# Mutating a minibinder against a bacterial rhodanese domain-containing protein

Target, a bacterial rhodanese domain-containing protein: MAKLTEFEQTIAQRIKEQIDLNKDKPELGNVDMEKAMELLKEAGAILLDVRPPAKVSGENAEEADIPDSYYTPYTEFTEYLDILPADKTTPIITACLKGFFANRVKGYLEMLGYENVYAFSGNIEDWIAAHKAHTGEI

Starting binder: SEEAREALQDLAEAAKGDAKLAVAAQIAVNGVQKLAHKARKSGKPVPEEDVEELRQRMLSIVEQAAELGADEERLERVRAFLNSDDFPNLFNQ

A model of the two together, with the target as the first chain:
């Protein structure tokens, strides 16, 4: 049986709180493009493109001008903490190619106390392409 | 700045009494952070008209919150920040 330090006990309490917040979320907060766009457009969410640089073959979401989006690569995520909302209830969408990095960063944000974190389960490149098609750019 | 952070928090708190106003406040706060981020990344000030548009949008939210009975001391702090030089200075970094 592991004996946790006081700091680790604090982390464990945060984990419990986040399990409770997520247990009633469909797909544990993993969302498709329609829901992700709805959160961004109509619920005041921000979007984090968390692909490491090696996985960005074209534009990141910020360069593609997706509204309220930022390029915050998973590999250097702690260098981007200053862009995070002060209000921990702000919805945040993390996105990558398959959801792997996105779900990892979702967990980081949850440990930082964010209560409404969602991971886009699809490919951010498809979202960028859809955004460009909507604006008449391809 | 600490004054900017407190004013943005005051705006969000003032808007909590109405669901649509709360979303509008969050979108405006996101806009402040995005515009400041663009200024820092480019190293140049953002267009003055963008700053003024955002200021007026936030002032409109303040006045809607006032009509709904939000705390006037909190609203006065938000108005003071929005009308001060501290607001446009967020975007000159």
């Amino acid at each position: 049986m592991a004996k946790l330090t006081e700091f680790e006990q604090t982390i464990a309490q945060r984990i419990k709180e986040q399990i409770d917040l997520n247990k009633d979320k469909p797909e544990l907060g993993n969302v498709d493009m329609e829901k992700a766009m709805e959160l961004l457009k109509e619920a005041g969410a921000i979007l984090l493109d968390v692909r490491p640089p090696a996985k960005v073959s074209g534009e990141n979401a910020e360069e593609a001008d997706i509204p309220d989006s930022y390029y915050t690569p998973y590999t250097e995520f702690t260098e981007y903490l200053d862009i995070l909302p002060a209000d921990k209830t702000t919805p945040i969408i993390t996105a990558c190619l398959k959801g792997f990095f996105a779900n990892r960063v979702k967990g980081y944000l949850e440990m930082l106390g964010y209560e409404n974190v969602y991971a886009f389960s699809g490919n951010i490149e498809d979202w960028i392409a859809a955004h460009k098609a909507h604006t008449g750019e391809i | 700045s600490e004054e900017a952070r407190e004013a943005l928090q005051d705006l969000a708190e003032a808007a909590k009494g109405d669901a649509k106003l709360a979303v509008a406040a969050q979108i405006a706060v996101n806009g402040v952070q995005k515009l400041a981020h663009k200024a820092r990344k480019s190293g140049k000030p953002v267009p003055e008209e963008d700053v003024e548009e955002l200021r007026q949008r936030m002032l409109s939210i303040v006045e809607q919150a006032a009509e709904l009975g939000a705390d006037e001391e909190r609203l006065e702090r938000v108005r003071a920040f929005l009308n001060s030089d501290d607001f446009p200075n967020l975007f000159n970094q």

All structures and outcomes here are computed, and none has been confirmed by experiment.

## 1. K16R, V23A, I27R

On binder helix 2, Val23 rests on target Ala43 and Ile27 grazes target Lys41 and Gly44; Lys16 on helix 1 has no steady partner. What do these mutations do?

Prediction: They are predicted to impair binding. Arg27 hydrogen-bonds to the target's Lys41 backbone, but Ala23 leaves Ala43. No single mutation can be blamed.

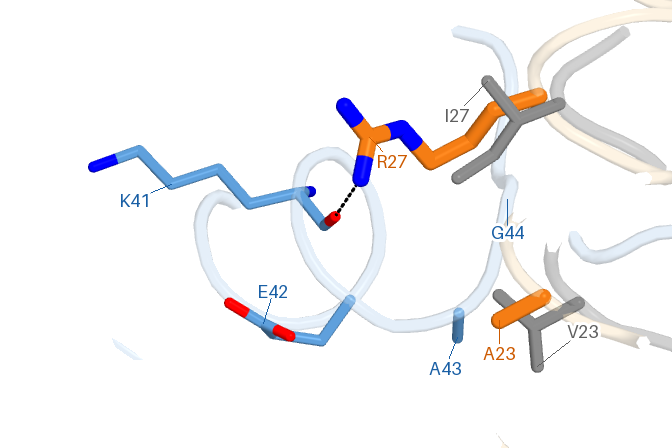
I27R and V23A near target Lys41 and Ala43, with old side chains gray, new ones orange and target residues blue. Throughout, dashed lines are the polar contacts of just the one model drawn; only those that persist from model to model count as bonds in the text.

## 2. Q26E, N30Q, K34S, K41Q

Along helix 2, Gln26 hydrogen-bonds to target Thr90, Asn30 and Lys34 to the target backbone at Gly44 and Ser69, and Lys41 pairs with target Glu62. Can other polar residues substitute?

Prediction: The set is predicted to be very damaging. No reliable binding mode emerges, perhaps because these bonds need particular side-chain lengths and charges.

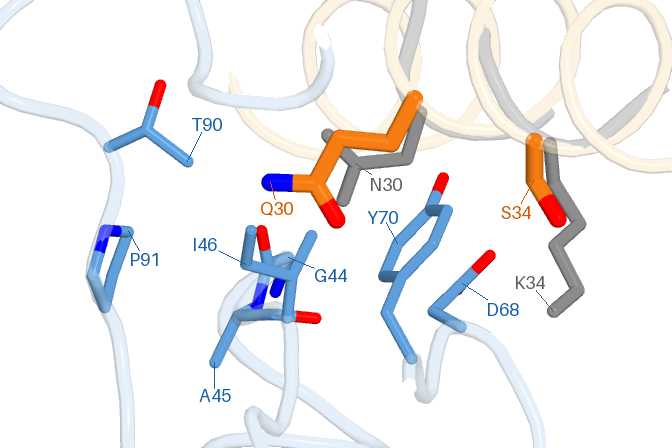
N30Q and K34S, overlaid on the earlier pose, near target Gly44 and Tyr70.

## 3. N30H, K34H

Binder Asn30 and Lys34 also lie against target Ile46 and Tyr70, respectively. Does histidine suit these sites?

Prediction: The pair is predicted to impair binding severely, leaving the binder's placement uncertain. Rigid rings may be unable to reproduce the bonds to the target backbone.

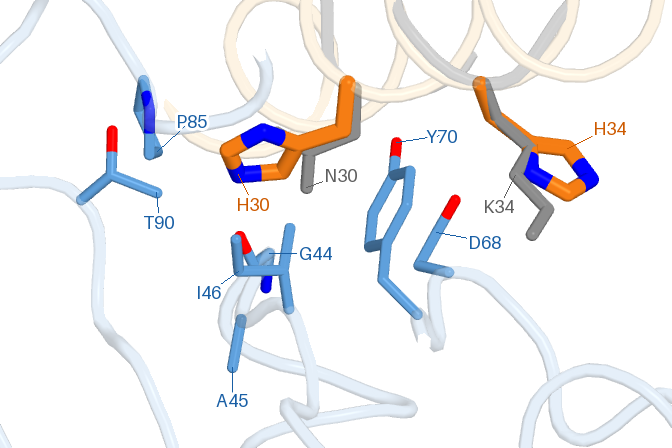
N30H and K34H, overlaid on the earlier pose, near target Ile46 and Tyr70.

## 4. Q9I, V23K, Q26K, G31Q

Gln9 on helix 1 lacks a steady partner. On helix 2, Val23 meets target Ala43, Gln26 meets target Gly44 and Thr90, and Gly31 skims target Asp68. How does this candidate fare?

Prediction: It is predicted to be strongly deleterious, with no dependable complex. The lysines may crowd their sites, though neither is tested alone.

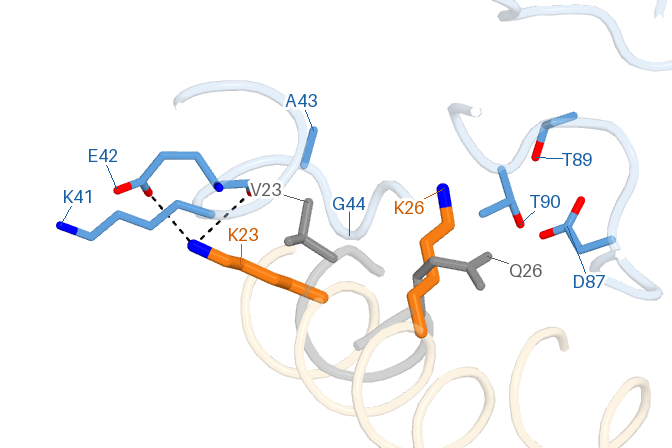
Q26K and V23K near target Ala43 and Thr90.

## 5. A19R, Q33E

On helix 2, Ala19 makes no lasting contact, while Gln33 brushes target Tyr70 and Ile83 through Ala86. What happens when both become charged?

Prediction: The change is predicted to be highly damaging, and docking becomes uncertain. Glu33 might be repelled by nearby target Asp82.

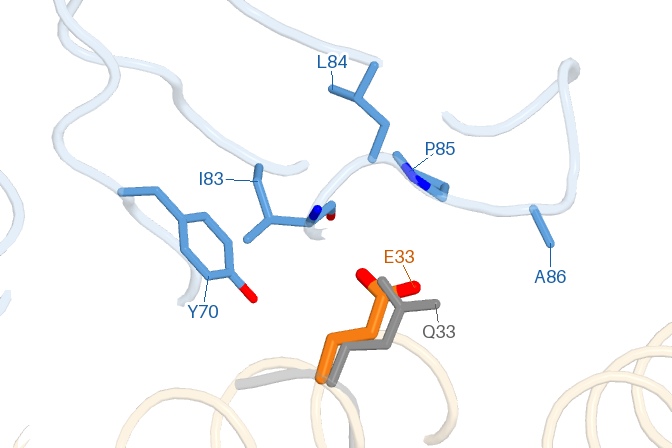
Q33E, overlaid on the earlier pose, near target Tyr70 and Ile83.

## 6. N30Q, H37A

Binder Asn30 bonds to the target's Gly44 backbone. His37, further along helix 2, bonds to target Glu62 and leans on target Tyr70. What if one grows and the other shrinks?

Prediction: This is predicted to impair binding greatly, with no convincing arrangement. Alanine cannot supply histidine's hydrogen bond, and glutamine may overshoot the backbone.

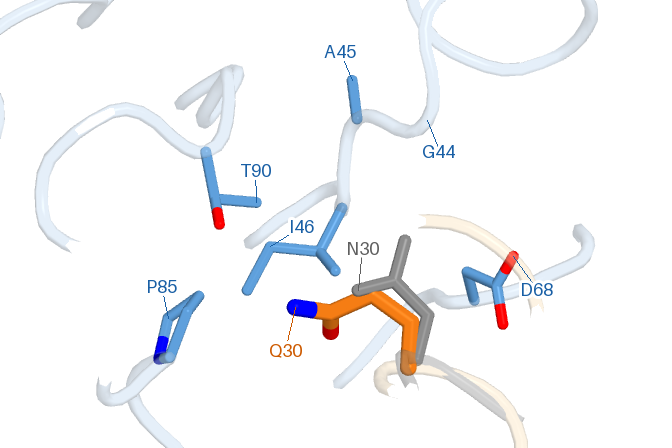
N30Q, overlaid on the earlier pose, near target Gly44 and Ile46.

## 7. V23I, Q33R, K34V, R40M

On helix 2, Val23 touches target Ala43, Lys34 engages target Ser69 and Tyr70, and Gln33 and Arg40 graze the region around target Ile83. Do these mostly hydrophobic replacements fit?

Prediction: They are predicted to be very deleterious, and the complex is unresolved. Valine's inability to make lysine's side-chain hydrogen bond may contribute.

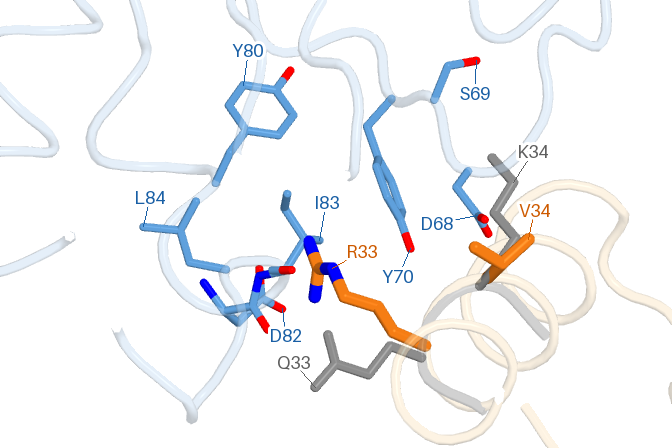
K34V and Q33R, overlaid on the earlier pose, near target Ser69 and Tyr70.

## 8. Q9L, A22L

Neither Gln9 on helix 1 nor Ala22 on helix 2 steadily touches the target. What does leucine do there?

Prediction: The pair is predicted to improve binding and replaces the start as the best design so far. Leu9 settles against target Ala86 and Asp87, and Leu22 grazes the latter. On helix 1, Arg5 now meets target Ala86, while Ala12 touches target Asp87 and Lys16 forms a salt bridge with it. Binder Gln26 leaves target Gly44 and Thr90. Recruiting helix 1 to this loop probably outweighs that loss.

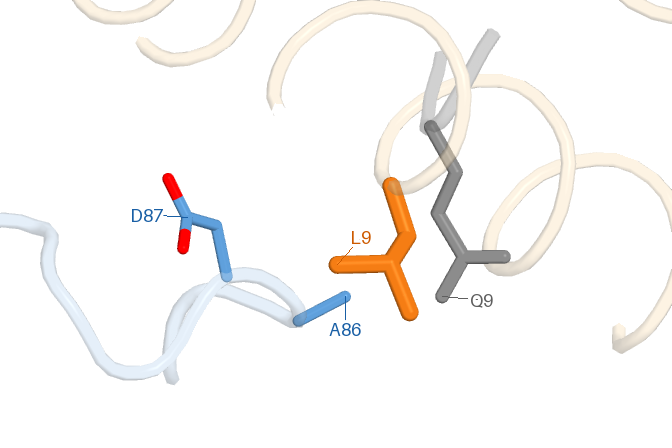
Q9L near target Ala86 and Asp87.

## 9. A12T, Q26N, A66S

Binder Ala12 touches target Asp87, Gln26 now bonds to target Asp87 and Thr89, and Ala66 on helix 3 has no steady partner. Do small polar replacements matter?

Prediction: They are predicted to be neutral and are not kept. Thr12 hydrogen-bonds to target Asp87, while Asn26 switches to target Gly44 and Thr90, possibly an even trade.

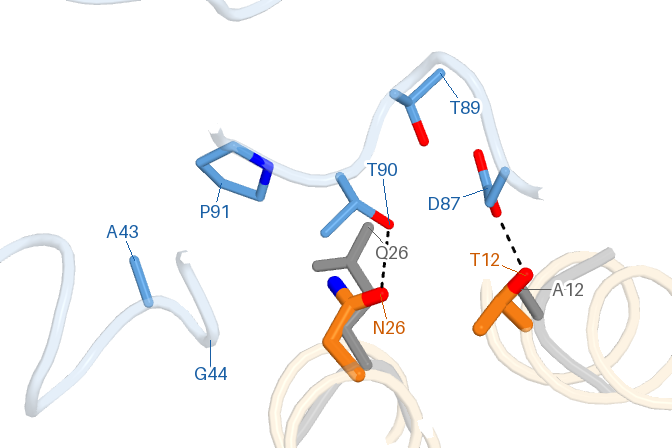
Q26N and A12T near target Asp87 and Thr90.

## 10. A12T, E13V, V23A, Q26N

Binder Ala12 and Gln26 contact target Asp87, Glu13 on helix 1 lies near that same acid, and Val23 rests on target Ala43. What follows from changing all four?

Prediction: This candidate is predicted to be beneficial and is carried forward. Thr12 bonds to target Asp87, Asn26 to target Thr90 and the Ala43 backbone, and Lys16 to target Thr89. Ala23 keeps its predecessor's contact. Comparison with candidate 9 points toward E13V or V23A, with relief of charge repulsion by Val13 a plausible reason.

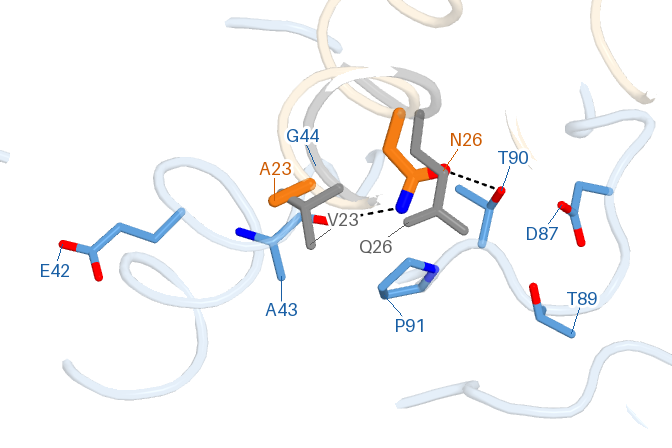
Q26N and V23A near target Ala43 and Thr90.

## 11. K16E, A23Q

Binder Lys16 engages target Asp87 and Thr89, and Ala23 sits against target Ala43. What do a reversed charge and a longer side chain bring?

Prediction: They are predicted to be severely damaging, yielding no trustworthy placement. Glu16 probably turns attraction to target Asp87 into repulsion.

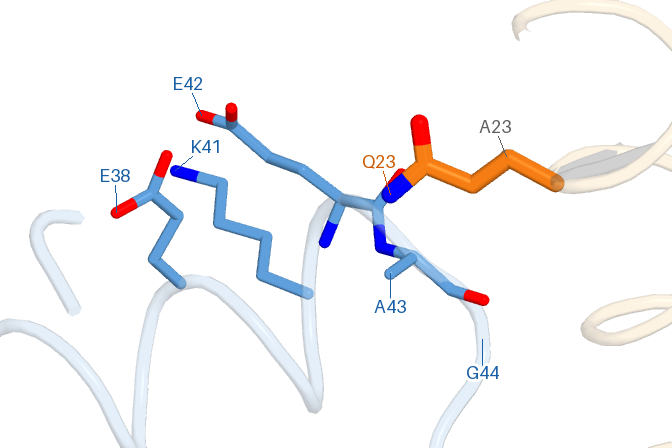
A23Q, overlaid on the earlier pose, near target Glu42 and Ala43.

## 12. L9F, T12E, N26T, K41Q

Binder Leu9 and Thr12 cover target Asp87, Asn26 bonds to target Ala43 and Thr90, and Lys41 pairs with target Glu62. How do their replacements fare?

Prediction: The set is predicted to impair binding sharply, and no clear orientation remains. An acid beside target Asp87 is one suspect among several.

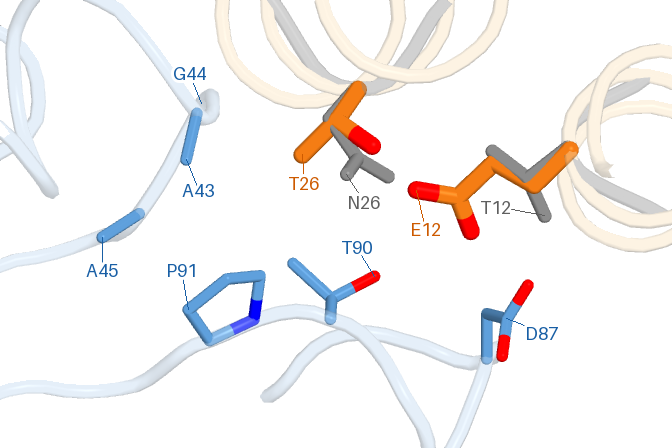
N26T and T12E, overlaid on the earlier pose, near target Asp87 and Thr90.

## 13. A23K, K38R

On helix 2, Ala23 touches target Ala43 and Lys38 pairs with target Asp65. What is the effect of these basic residues?

Prediction: They are predicted to be strongly deleterious. Lys23 gains a salt bridge to target Glu42 and Arg38 retains the existing one, but binder Asn30 loses a bond to the target's Ala45 backbone. Added bulk may displace the helix.

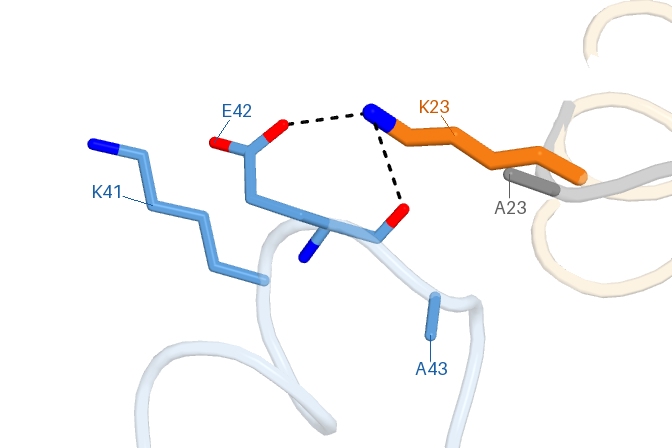
A23K near target Glu42 and Ala43.

## 14. N26Y, K34R

Binder Asn26 links target Ala43, Gly44 and Thr90, while Lys34 contacts target Ser69 and Tyr70. Is there room for larger residues?

Prediction: The pair is predicted to be tolerated, without gain, and is not kept. Tyr26 spreads over target Gly44 and Thr89 through Pro91. Arg34 pairs with target Asp65 and bonds to the target's Ile66 backbone. The new contacts may simply offset those lost.

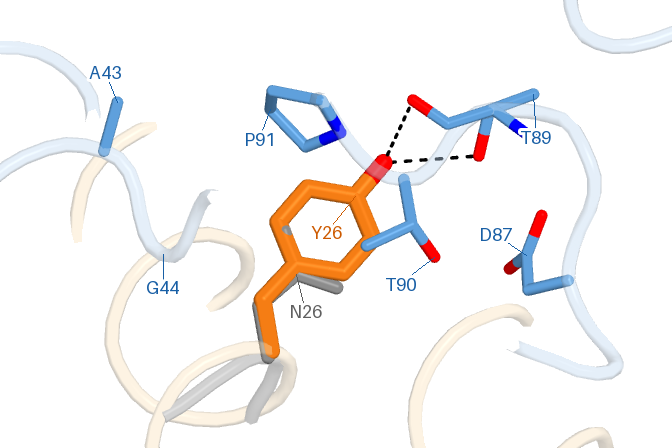
N26Y near target Thr89, Thr90 and Pro91.

## 15. R5F, N26Q

Arg5 on helix 1 bonds to the target's Leu84 backbone and lies on target Ala86; binder Asn26 bonds to target Ala43 and Thr90. How do phenylalanine and glutamine compare?

Prediction: They are predicted to be highly damaging. Phe5 keeps only the packing, and Gln26 switches to target Thr89, which binder Lys16 releases. Since Gln26 served in earlier designs, the cost may reflect the combined losses.

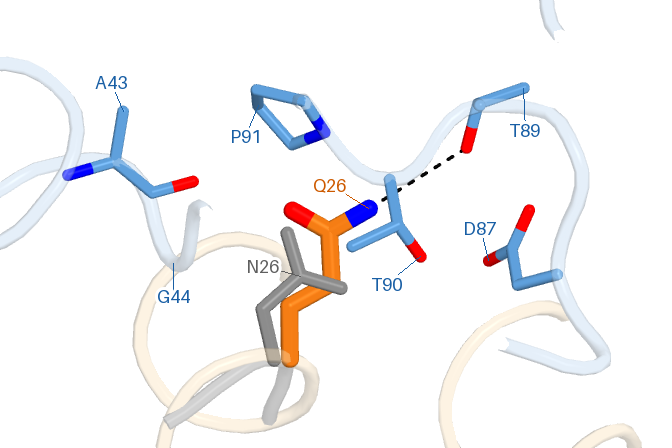
N26Q near target Thr89 and Thr90.

## 16. R5Q, E6A, K16R

On helix 1, Arg5 contacts target Leu84 and Ala86, Glu6 has no steady partner, and Lys16 engages target Asp87 and Thr89. What does this combination change?

Prediction: It is predicted to be neutral and is set aside. Gln5 only skims target Ala86, while Arg16 preserves the salt bridge, suggesting that Arg5's backbone bond is dispensable here.

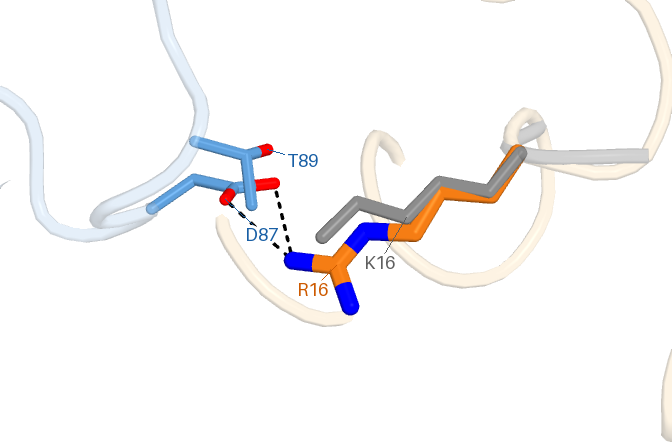
K16R near target Asp87 and Thr89.

## 17. R5L, Q33E

Binder Arg5 and Gln33 bond to the target backbone at Leu84 and Asp82, respectively. Can leucine and glutamate stand in?

Prediction: The pair is predicted to impair binding heavily, with no reliable docking. Glutamate cannot donate a hydrogen bond to a backbone carbonyl, and its charge may matter, as in candidate 5.

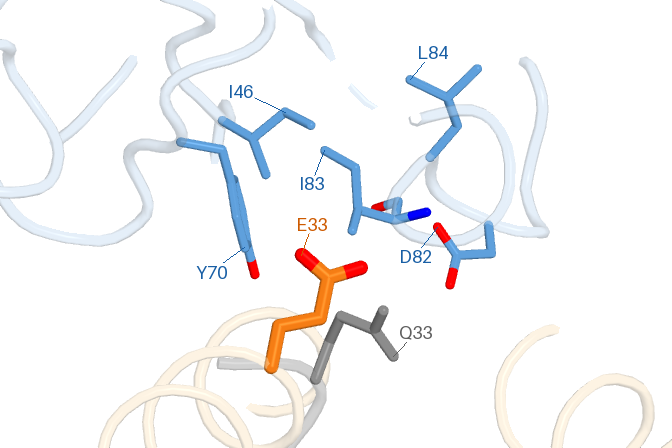
Q33E, overlaid on the earlier pose, near target Asp82 and Leu84.

## 18. K16R, V29A, V62A

Binder Lys16 holds target Asp87 and Thr89, whereas Val29 on helix 2 and Val62 on helix 3 lack steady target contacts. What do arginine and two alanines do?

Prediction: They are predicted to be advantageous, giving a new best design so far. Arg16 keeps both partners, and binder Asn26 adds packing against target Thr90. The contacts do not clearly explain the gain, and K16R also appeared in candidates that did not improve.

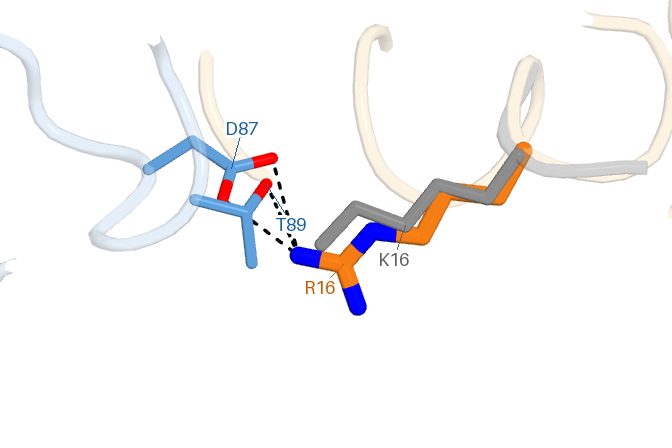
K16R beside target Asp87 and Thr89.

## 19. T12Y, I27Q, K34Q, H37F

Binder Thr12, Lys34 and His37 hydrogen-bond to target Asp87, Ser69 and Glu62, respectively, and Ile27 rests on target Gly44. How does the interface respond?

Prediction: The mutations are predicted to be very deleterious, leaving no credible binding mode. Phe37 cannot keep histidine's hydrogen bond, and Tyr12 may be too bulky.

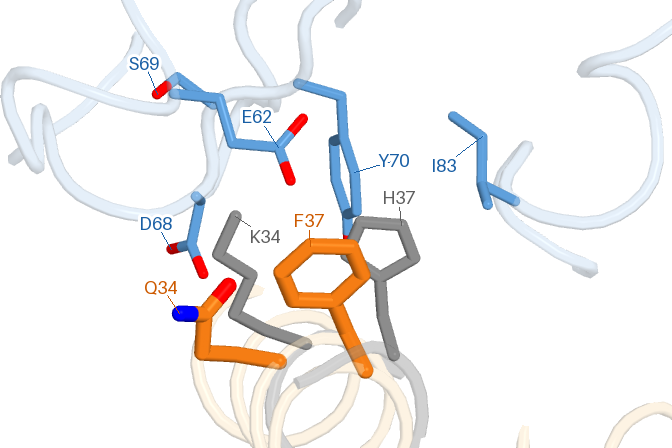
K34Q and H37F, overlaid on the earlier pose, near target Glu62 and Tyr70.

## What the target wants from a binder

Candidate 18 is the best overall and is predicted to bind far better than the start. It carries Q9L, A12T, E13V, K16R, A22L, V23A, Q26N, V29A and V62A.

Final binder: SEEAREALLDLTVAARGDAKLLAAANIAANGVQKLAHKARKSGKPVPEEDVEELRQRMLSIAEQAAELGADEERLERVRAFLNSDDFPNLFNQ

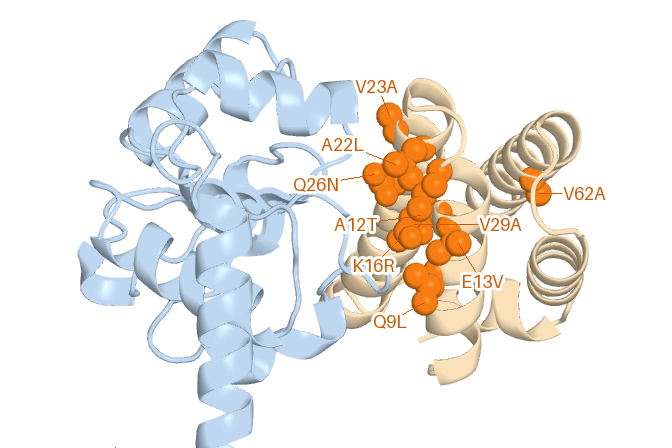
The final complex, with the target pale blue, the binder pale orange and mutated side chains as orange spheres.

On binder helix 1, the predictions favor residues that complement the target loop around Asp87: hydrophobic Leu9, a small hydrogen-bonding Thr12, an uncharged residue at 13, and lysine or arginine at 16.

On helix 2, they favor a small residue at 23, Asn26 and Asn30 for the target backbone from Ala43 to Ala45, and Gln33 for the backbone of target Asp82. Binder Lys34, His37 and Lys41 supply hydrogen bonds, packing and positive charge around target Ser69, Tyr70 and Glu62. Tyrosine at 26 and arginine at 34 are tolerated together.

The predictions disfavor candidates with acids at binder positions 12, 16, 26 or 33, long side chains at 23, replacements of Asn30 or His37, or loss of positive charge at 34 or 41. Because every candidate combines mutations, these preferences for individual positions remain inferences.